The target was RaiA, a ribosome-associated translation inhibitor from Mycobacteriaceae. Its binding site combined a strand running from Glu91 to Leu98, the nearby Ile3, and a largely acidic helical face bearing Ala61, Glu62, Asp65 and Asp69.

Target sequence: MGIRSNAHFGVNEQVLDAVIDRIRDALKDFDTARYGVTDVHVERQDDDSFVIKFSMKSSDAEQADVDADAAVEAIKKILRGHFDWGDDVRERQRELTLA

Starting binder, a 94-residue minibinder: MRLIFDLTGLPDDPRYQEAFKEAKRRVVRHWQKSKKSPEHVLTLSFGPDPDHPDPASARILLRLEGAGGERKWFFLYSDELEELDQVLERDVPN

This is the structural model for those sequences.
């Protein structure tokens, strides 16, 4: 049984399917091994939001939460490099579940 | 149990950020011990207490949803985190 993290992001523009495809392409640069994550998925949530879901390698919830924080910061940097969102991309919600 | 951290009400101010991070650590520690079914949702958020609209009274809000409704608890961000631990142990199902 593992820990999964869902990071919900909002932006100030409409998130179309083409935007989701660009996010997926940008996240090919994300070094999952460095941040202790696997199985990265991107899904559209609402018109102005998307969720990035990933599994944590650590089974210790406190360590996994720390690792997820670092992973989200790295993901934000990647997205800011591929999109002209600047500070408008914000994590609105983080969910943890057991898989 | 699903665990949700609602960040929309959390200002960039370091005092609030650090208090929320500490509350998050305590909630995660409790959640790690939990074997509850996924129908329960535990949410941690930050914002004004609706009964105390003064911005200086901002609170950490713990919300438990599940069978039979919801319950809410409010904690002053600066000095009520031990009360958060007591609520987690006493009132949040494992």
């Amino acid at each position: 049984m593992g820990i999964r993290s869902n990071a919900h992001f909002g932006v100030n523009e409409q998130v179309l399917d083409a935007v989701i495809d660009r996010i997926r392409d940008a996240l090919k640069d994300f070094d999952t091994a460095r941040y202790g994550v696997t199985d990265v998925h991107v899904e559209r949530q609402d018109d102005d939001s998307f969720v990035i879901k990933f599994s944590m390698k650590s089974s210790d919830a406190e360590q996994a939460d720390v690792d997820a924080d670092a992973a989200v910061e790295a993901i934000k940097k990647i997205l800011r490099g591929h999109f002209d969102w600047g500070d408008d991309v914000r994590e609105r919600q983080r969910e943890l579940t057991l898989a | 149990m699903r665990l949700i951290f609602d960040l929309t009400g959390l200002p960039d101010d370091p005092r609030y950020q650090e208090a929320f991070k500490e509350a998050k650590r305590r909630v995660v520690r409790h959640w790690q011990k939990s074997k509850k079914s996924p129908e329960h949702v535990l949410t941690l958020s930050f914002g004004p207490d609706p009964d105390h609209p003064d911005p200086a009274s901002a609170r950490i809000l713990l919300r438990l949803e599940g069978a039979g409704g919801e319950r809410k608890w409010f904690f002053l961000y600066s000095d009520e985190l031990e009360e958060l631990d007591q609520v987690l142990e006493r009132d949040v199902p494992n």

All structures here were predicted, and every verdict on binding was computed from them rather than measured. The binder's first strand and following loop paired with the target strand, while its first helix lay against the helical face. Each mutant was made from the best binder so far, called the baseline.

The first mutant combined Phe5 to Leu, Asp6 to Leu and Val28 to Ile. Predicted engagement of the target persisted about unchanged. Ile28 met target Ala61, Glu62 and Asp65 as valine had, but Leu5 lost hold of the target strand. The pose also shifted, obscuring individual effects.

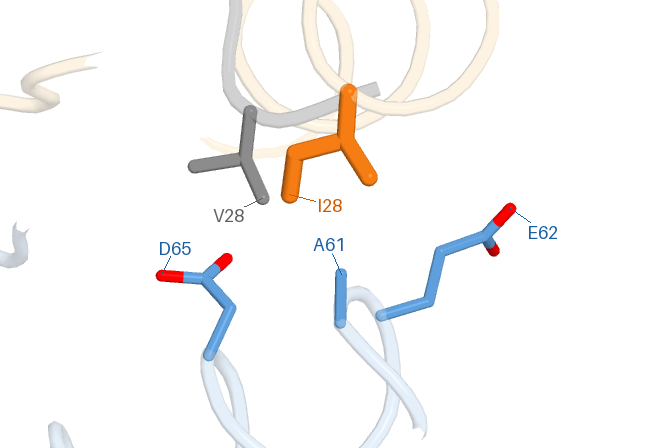
Val28 to Ile beside target Ala61, Glu62 and Asp65, with the old side chain gray, the new one orange and target residues blue. In every panel, a dashed line is a polar contact in that particular model; some don't hold up in repeat predictions, and the text doesn't count them.

With Arg25 to Tyr, Trp31 to Tyr and Gln32 to Glu, predicted binding strength seemed level with the baseline. Trp31 had spanned target Ile3, Ala61 and Leu96 to Leu98; the smaller tyrosine kept only Leu98. Glu32 brought like charge near target Asp60. A new backbone hydrogen bond between binder Met1 and target Leu98 may have compensated.

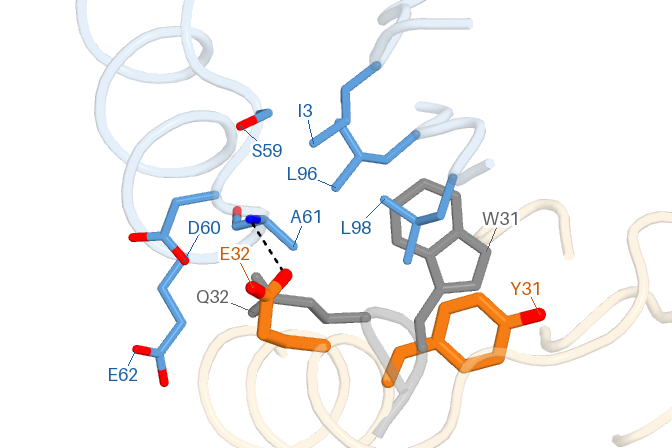
Gln32 to Glu and Trp31 to Tyr near target Ile3, Asp60, Ala61 and Leu98.

Leu3 to Gln, Asp6 to Asn and Leu7 to Val left a much weaker predicted binder. Positions 3 and 7 kept their backbone hydrogen bonds, but the shorter Val7 missed target Glu91, and neighbouring contacts with target Arg90, Arg92 and Arg94 disappeared. Backbone pairing alone was apparently insufficient.

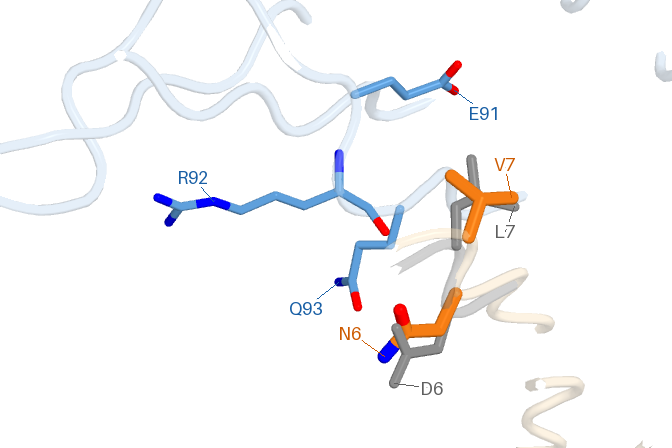
Leu7 to Val and Asp6 to Asn beside target Glu91, Arg92 and Gln93.

With Leu7 to Lys and Arg71 to Glu, the binder was expected to bind about as tightly. Lys7 traded leucine's packing for a salt bridge to target Glu91, plausibly an even exchange. Position 71 lay outside the interface.

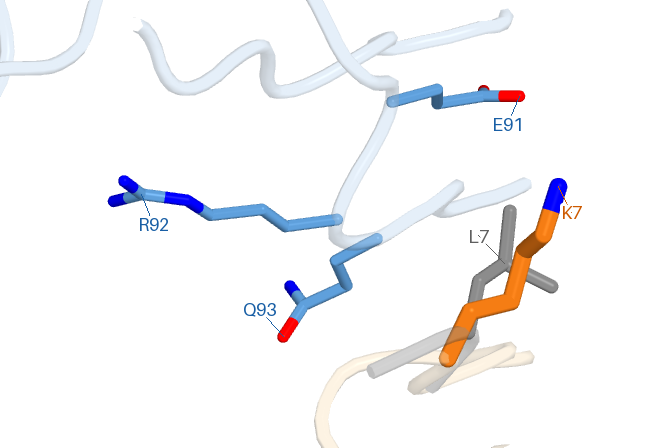
Leu7 to Lys beside target Glu91, Arg92 and Gln93.

Computation for Phe5 to Leu, Leu7 to Phe and Thr8 to Glu gave tighter binding. The broad Phe7 ring extended leucine's contacts with target Glu91 and Arg92 to Gln93 and Arg94; such long polar side chains offer carbon stems to lean against. Leu5 still met target Arg94 and Leu96, and Glu8 rested against target Arg92. All three changes entered the baseline, with credit unassigned.

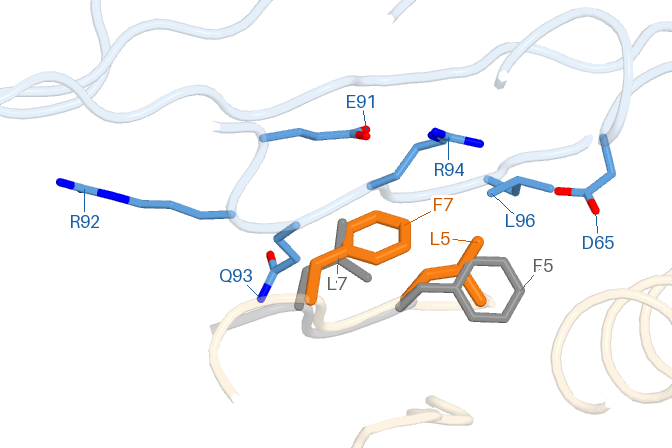
Phe5 to Leu and Leu7 to Phe along target Glu91 to Arg94 and Leu96.

After Phe7 to Leu, Glu80 to Gln and Pro93 to Ala, modelled engagement held roughly steady. Leu7 gave up target Gln93 and Arg94, while binder Glu8 gained a salt bridge to target Arg92. The other changes lay off the interface. The ring thus seemed dispensable here.

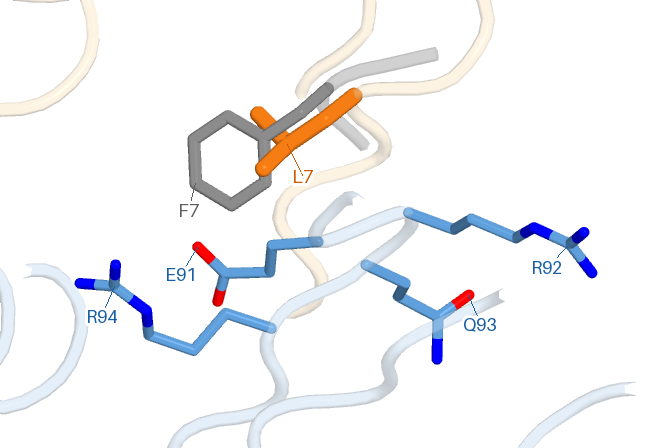
Phe7 to Leu beside target Glu91 to Arg94.

For Leu3 to Val, Phe7 to Gly and Glu8 to Ser, predicted binding strength fell far below the baseline. Val3 and Ser8 preserved their predecessors' contacts, but Gly7 merely grazed target Arg92 and lost its backbone hydrogen bond. Glycine, flexible and lacking a side chain, probably loosened this end of the pairing.

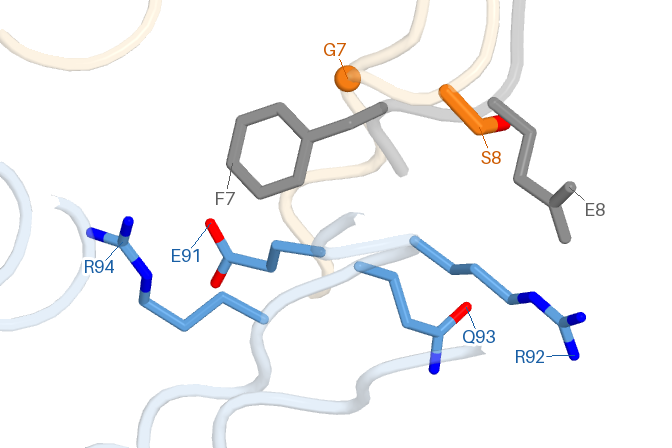
Phe7 to Gly and Glu8 to Ser beside target Glu91 to Arg94.

Leu3 to Gly, Arg29 to Gln and Trp31 to Phe made a far weaker binder in prediction. The original residues had paired with target Leu96, formed a salt bridge to target Glu62 and covered the patch around target Ile3 and Leu98, respectively. The mutant could not be placed reliably, so the cause remained uncertain.

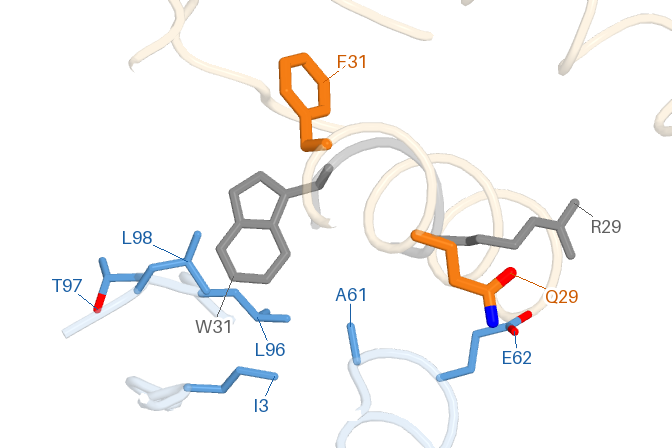
Trp31 to Phe and Arg29 to Gln, laid onto the baseline's pose, near target Ile3, Glu62 and Leu96 to Leu98.

With Leu5 to Asn, Glu8 to Val and Gln32 to Tyr, binding was expected to stay about as tight. Asn5 kept its backbone bond but lost packing against target Arg94 and Leu96, while Val8 still touched target Arg92. The larger Tyr32 newly reached target Ile3 and Leu98, perhaps offsetting the loss.

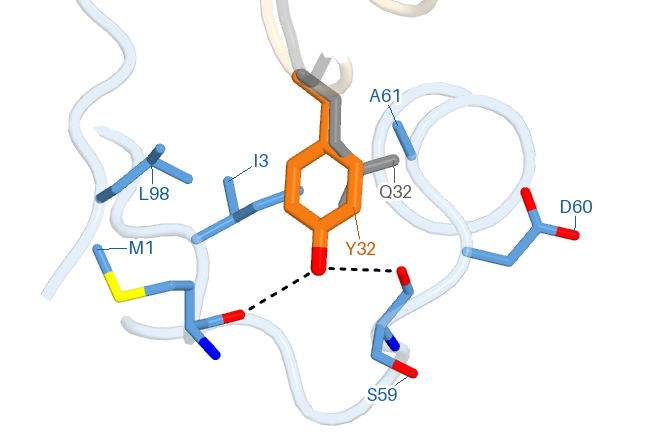
Gln32 to Tyr among target Met1, Ile3, Ser59, Ala61 and Leu98.

Computed binding was weaker for Leu5 to Ala, Glu8 to Arg and Val28 to Ile. Ala5 lost the same packing as Asn5, and Arg8 set a positive side chain against target Arg92. Ile28 added contacts with target Glu62 and Leu96, but these evidently did not suffice.

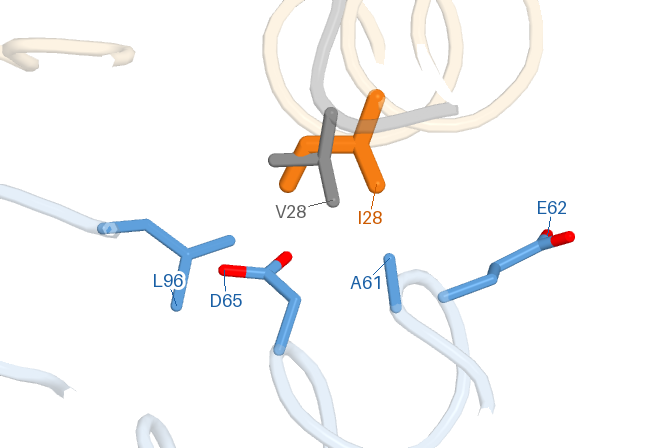
Val28 to Ile beside target Ala61, Glu62, Asp65 and Leu96.

Under Arg2 to Asn, Leu3 to Val and Glu8 to Asp, predicted engagement persisted much as before. Asn2 exchanged a salt bridge to target Glu95 for contact with target Thr97, Val3 held target Leu96, and Asp8 added a backbone bond to target Arg92. Valine's tolerance here further implicated Gly7 in the earlier decline.

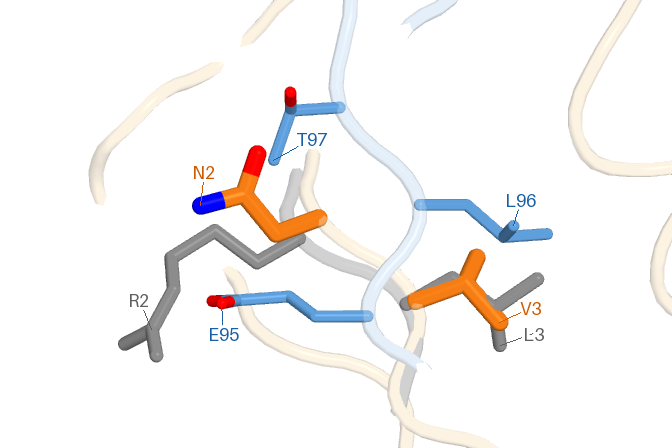
Leu3 to Val and Arg2 to Asn along target Glu95, Leu96 and Thr97.

With Leu5 to Tyr and Lys24 to His, modelled binding strength seemed lower than the baseline's. Tyr5 lost contact with target Leu96. Lys24 had formed salt bridges to target Asp65 and Asp69, whereas the shorter, mostly neutral histidine only hydrogen-bonded to Asp65. Either loss could have been responsible.

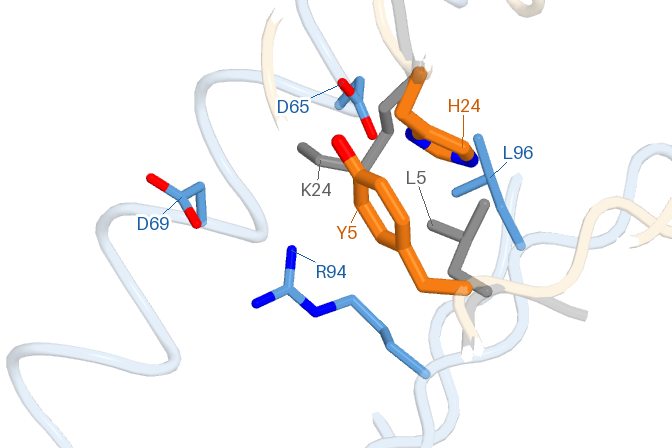
Leu5 to Tyr and Lys24 to His near target Asp65, Asp69, Arg94 and Leu96.

Arg29 to His and Phe46 to Met produced a stronger predicted binder. His29 replaced arginine's salt bridge to target Glu62 with a hydrogen bond, and binder Asp12 regained its salt bridge to target Arg90. Met46, outside the interface, might have acted through the fold. The contacts did not settle the cause, but both changes were carried forward.

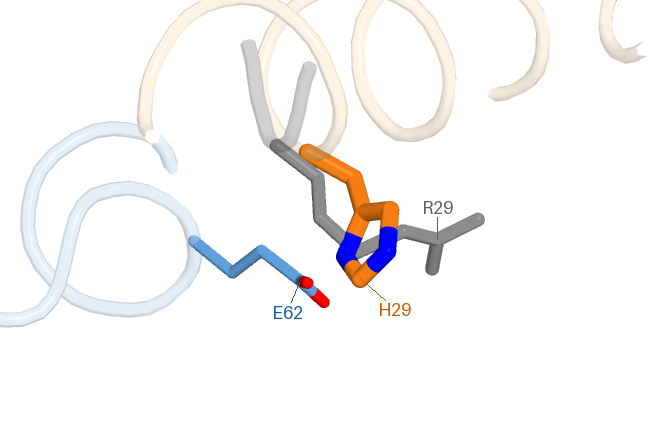
Arg29 to His beside target Glu62.

With Phe7 to His, Asp12 to Trp and Val28 to Arg, the binder was expected to bind far less tightly. His7 missed target Gln93 and Arg94, and Trp12 touched target Arg90 without the salt bridge. Arg28 lost target Ala61 and formed no salt bridge despite its acidic surroundings, suggesting that this spot suited a compact hydrophobic residue.

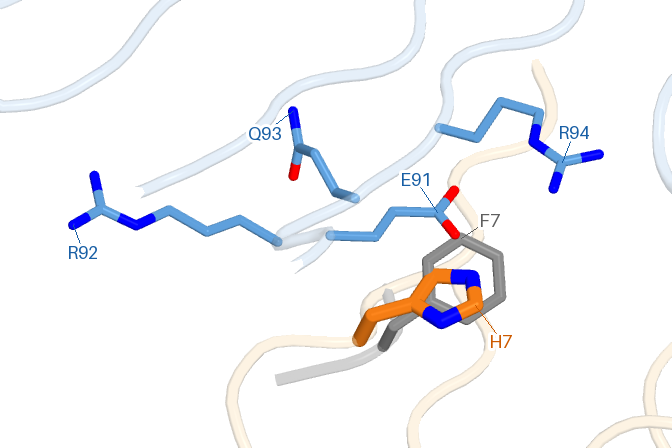
Phe7 to His beside target Glu91 to Arg94.

Computation for Phe7 to Leu, Glu8 to Ser and His52 to Ser gave essentially unaltered binding. Leucine again covered only target Glu91 and Arg92, and Ser8 swapped packing for a backbone bond to the latter. Position 52 made no lasting contact.

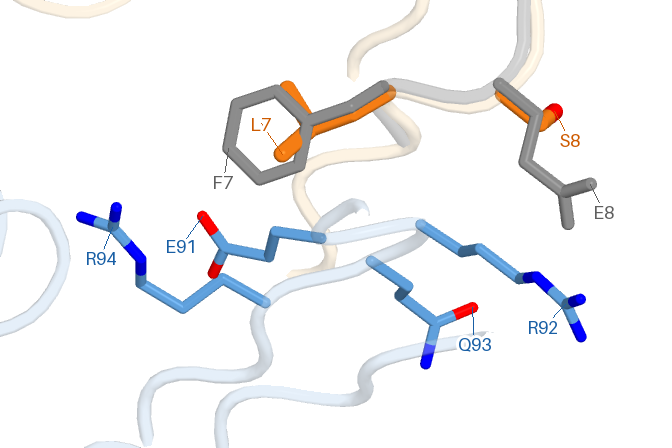
Phe7 to Leu and Glu8 to Ser beside target Glu91 to Arg94.

After Leu5 to Phe, Phe7 to Lys and Glu8 to Thr, predicted engagement waned. All three positions made backbone bonds, but their packing against target Glu91 to Arg94 vanished. Unlike the earlier Lys7, this one formed no salt bridge to target Glu91, which may explain the different outcome.

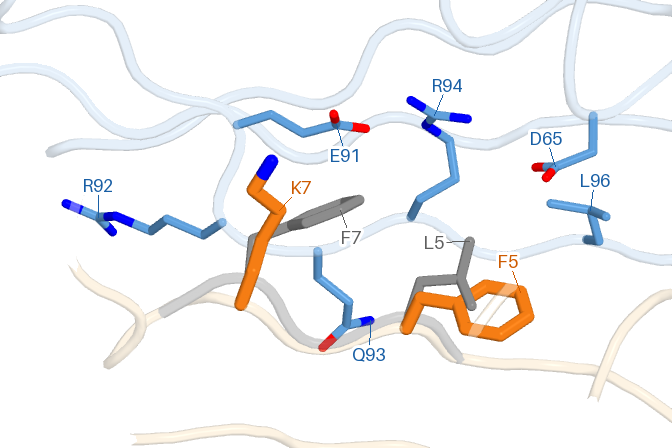
Leu5 to Phe and Phe7 to Lys along target Glu91 to Arg94 and Leu96.

For Gln32 to Val, Glu65 to Arg and Arg71 to Ser, predicted binding strength seemed higher than the baseline's. Val32 still touched target Ala61 but lost glutamine's hydrogen bond to it, and binder His29 let go of target Glu62. Binder positions 65 and 71 lay off the interface, so the contacts did not explain the gain. All three changes were kept.

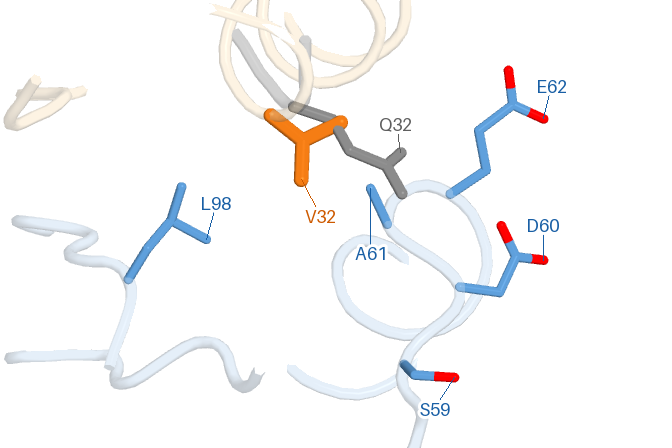
Gln32 to Val near target Ser59 to Glu62 and Leu98.

That mutant was the best overall, with a confidently modelled interface and much stronger predicted binding than the starting design.

Final binder: MRLILDFEGLPDDPRYQEAFKEAKRRVVHHWVKSKKSPEHVLTLSMGPDPDHPDPASARILLRLRGAGGESKWFFLYSDELEELDQVLERDVPN

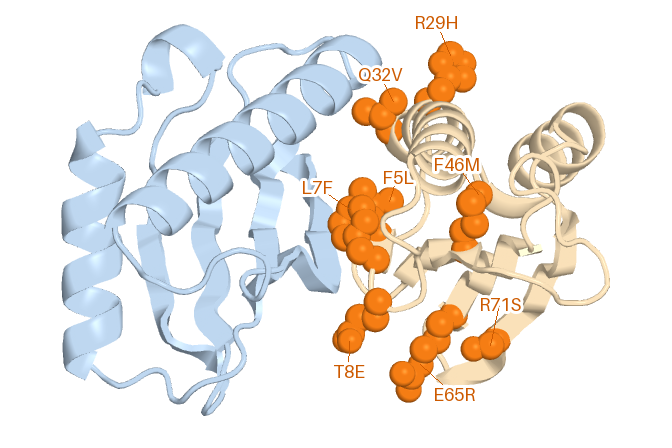
The final complex, with the target pale blue, the binder pale orange and side chains that differ from the start as orange spheres.

Overall, the predictions favored backbone pairing of binder positions 3, 5 and 7 with target Leu96, Arg94 and Arg92, reinforced by side-chain packing. Leucine or valine suited position 3, leucine position 5, and phenylalanine or leucine position 7, while position 8 accepted varied residues.

On the binder's helix, the favored design kept Lys24 facing target Asp65 and Asp69, Arg25 paired with target Glu62, valines at 28 and 32 against target Ala61, and Trp31 over target Ile3 and Leu96 to Leu98. Since changes always came in groups, these preferences were inferences. The predictions argued against glycine in the pairing segment, valine at 7, arginine at 28, loss of the charge at 24, and giving up packing along the target strand without a compensating contact.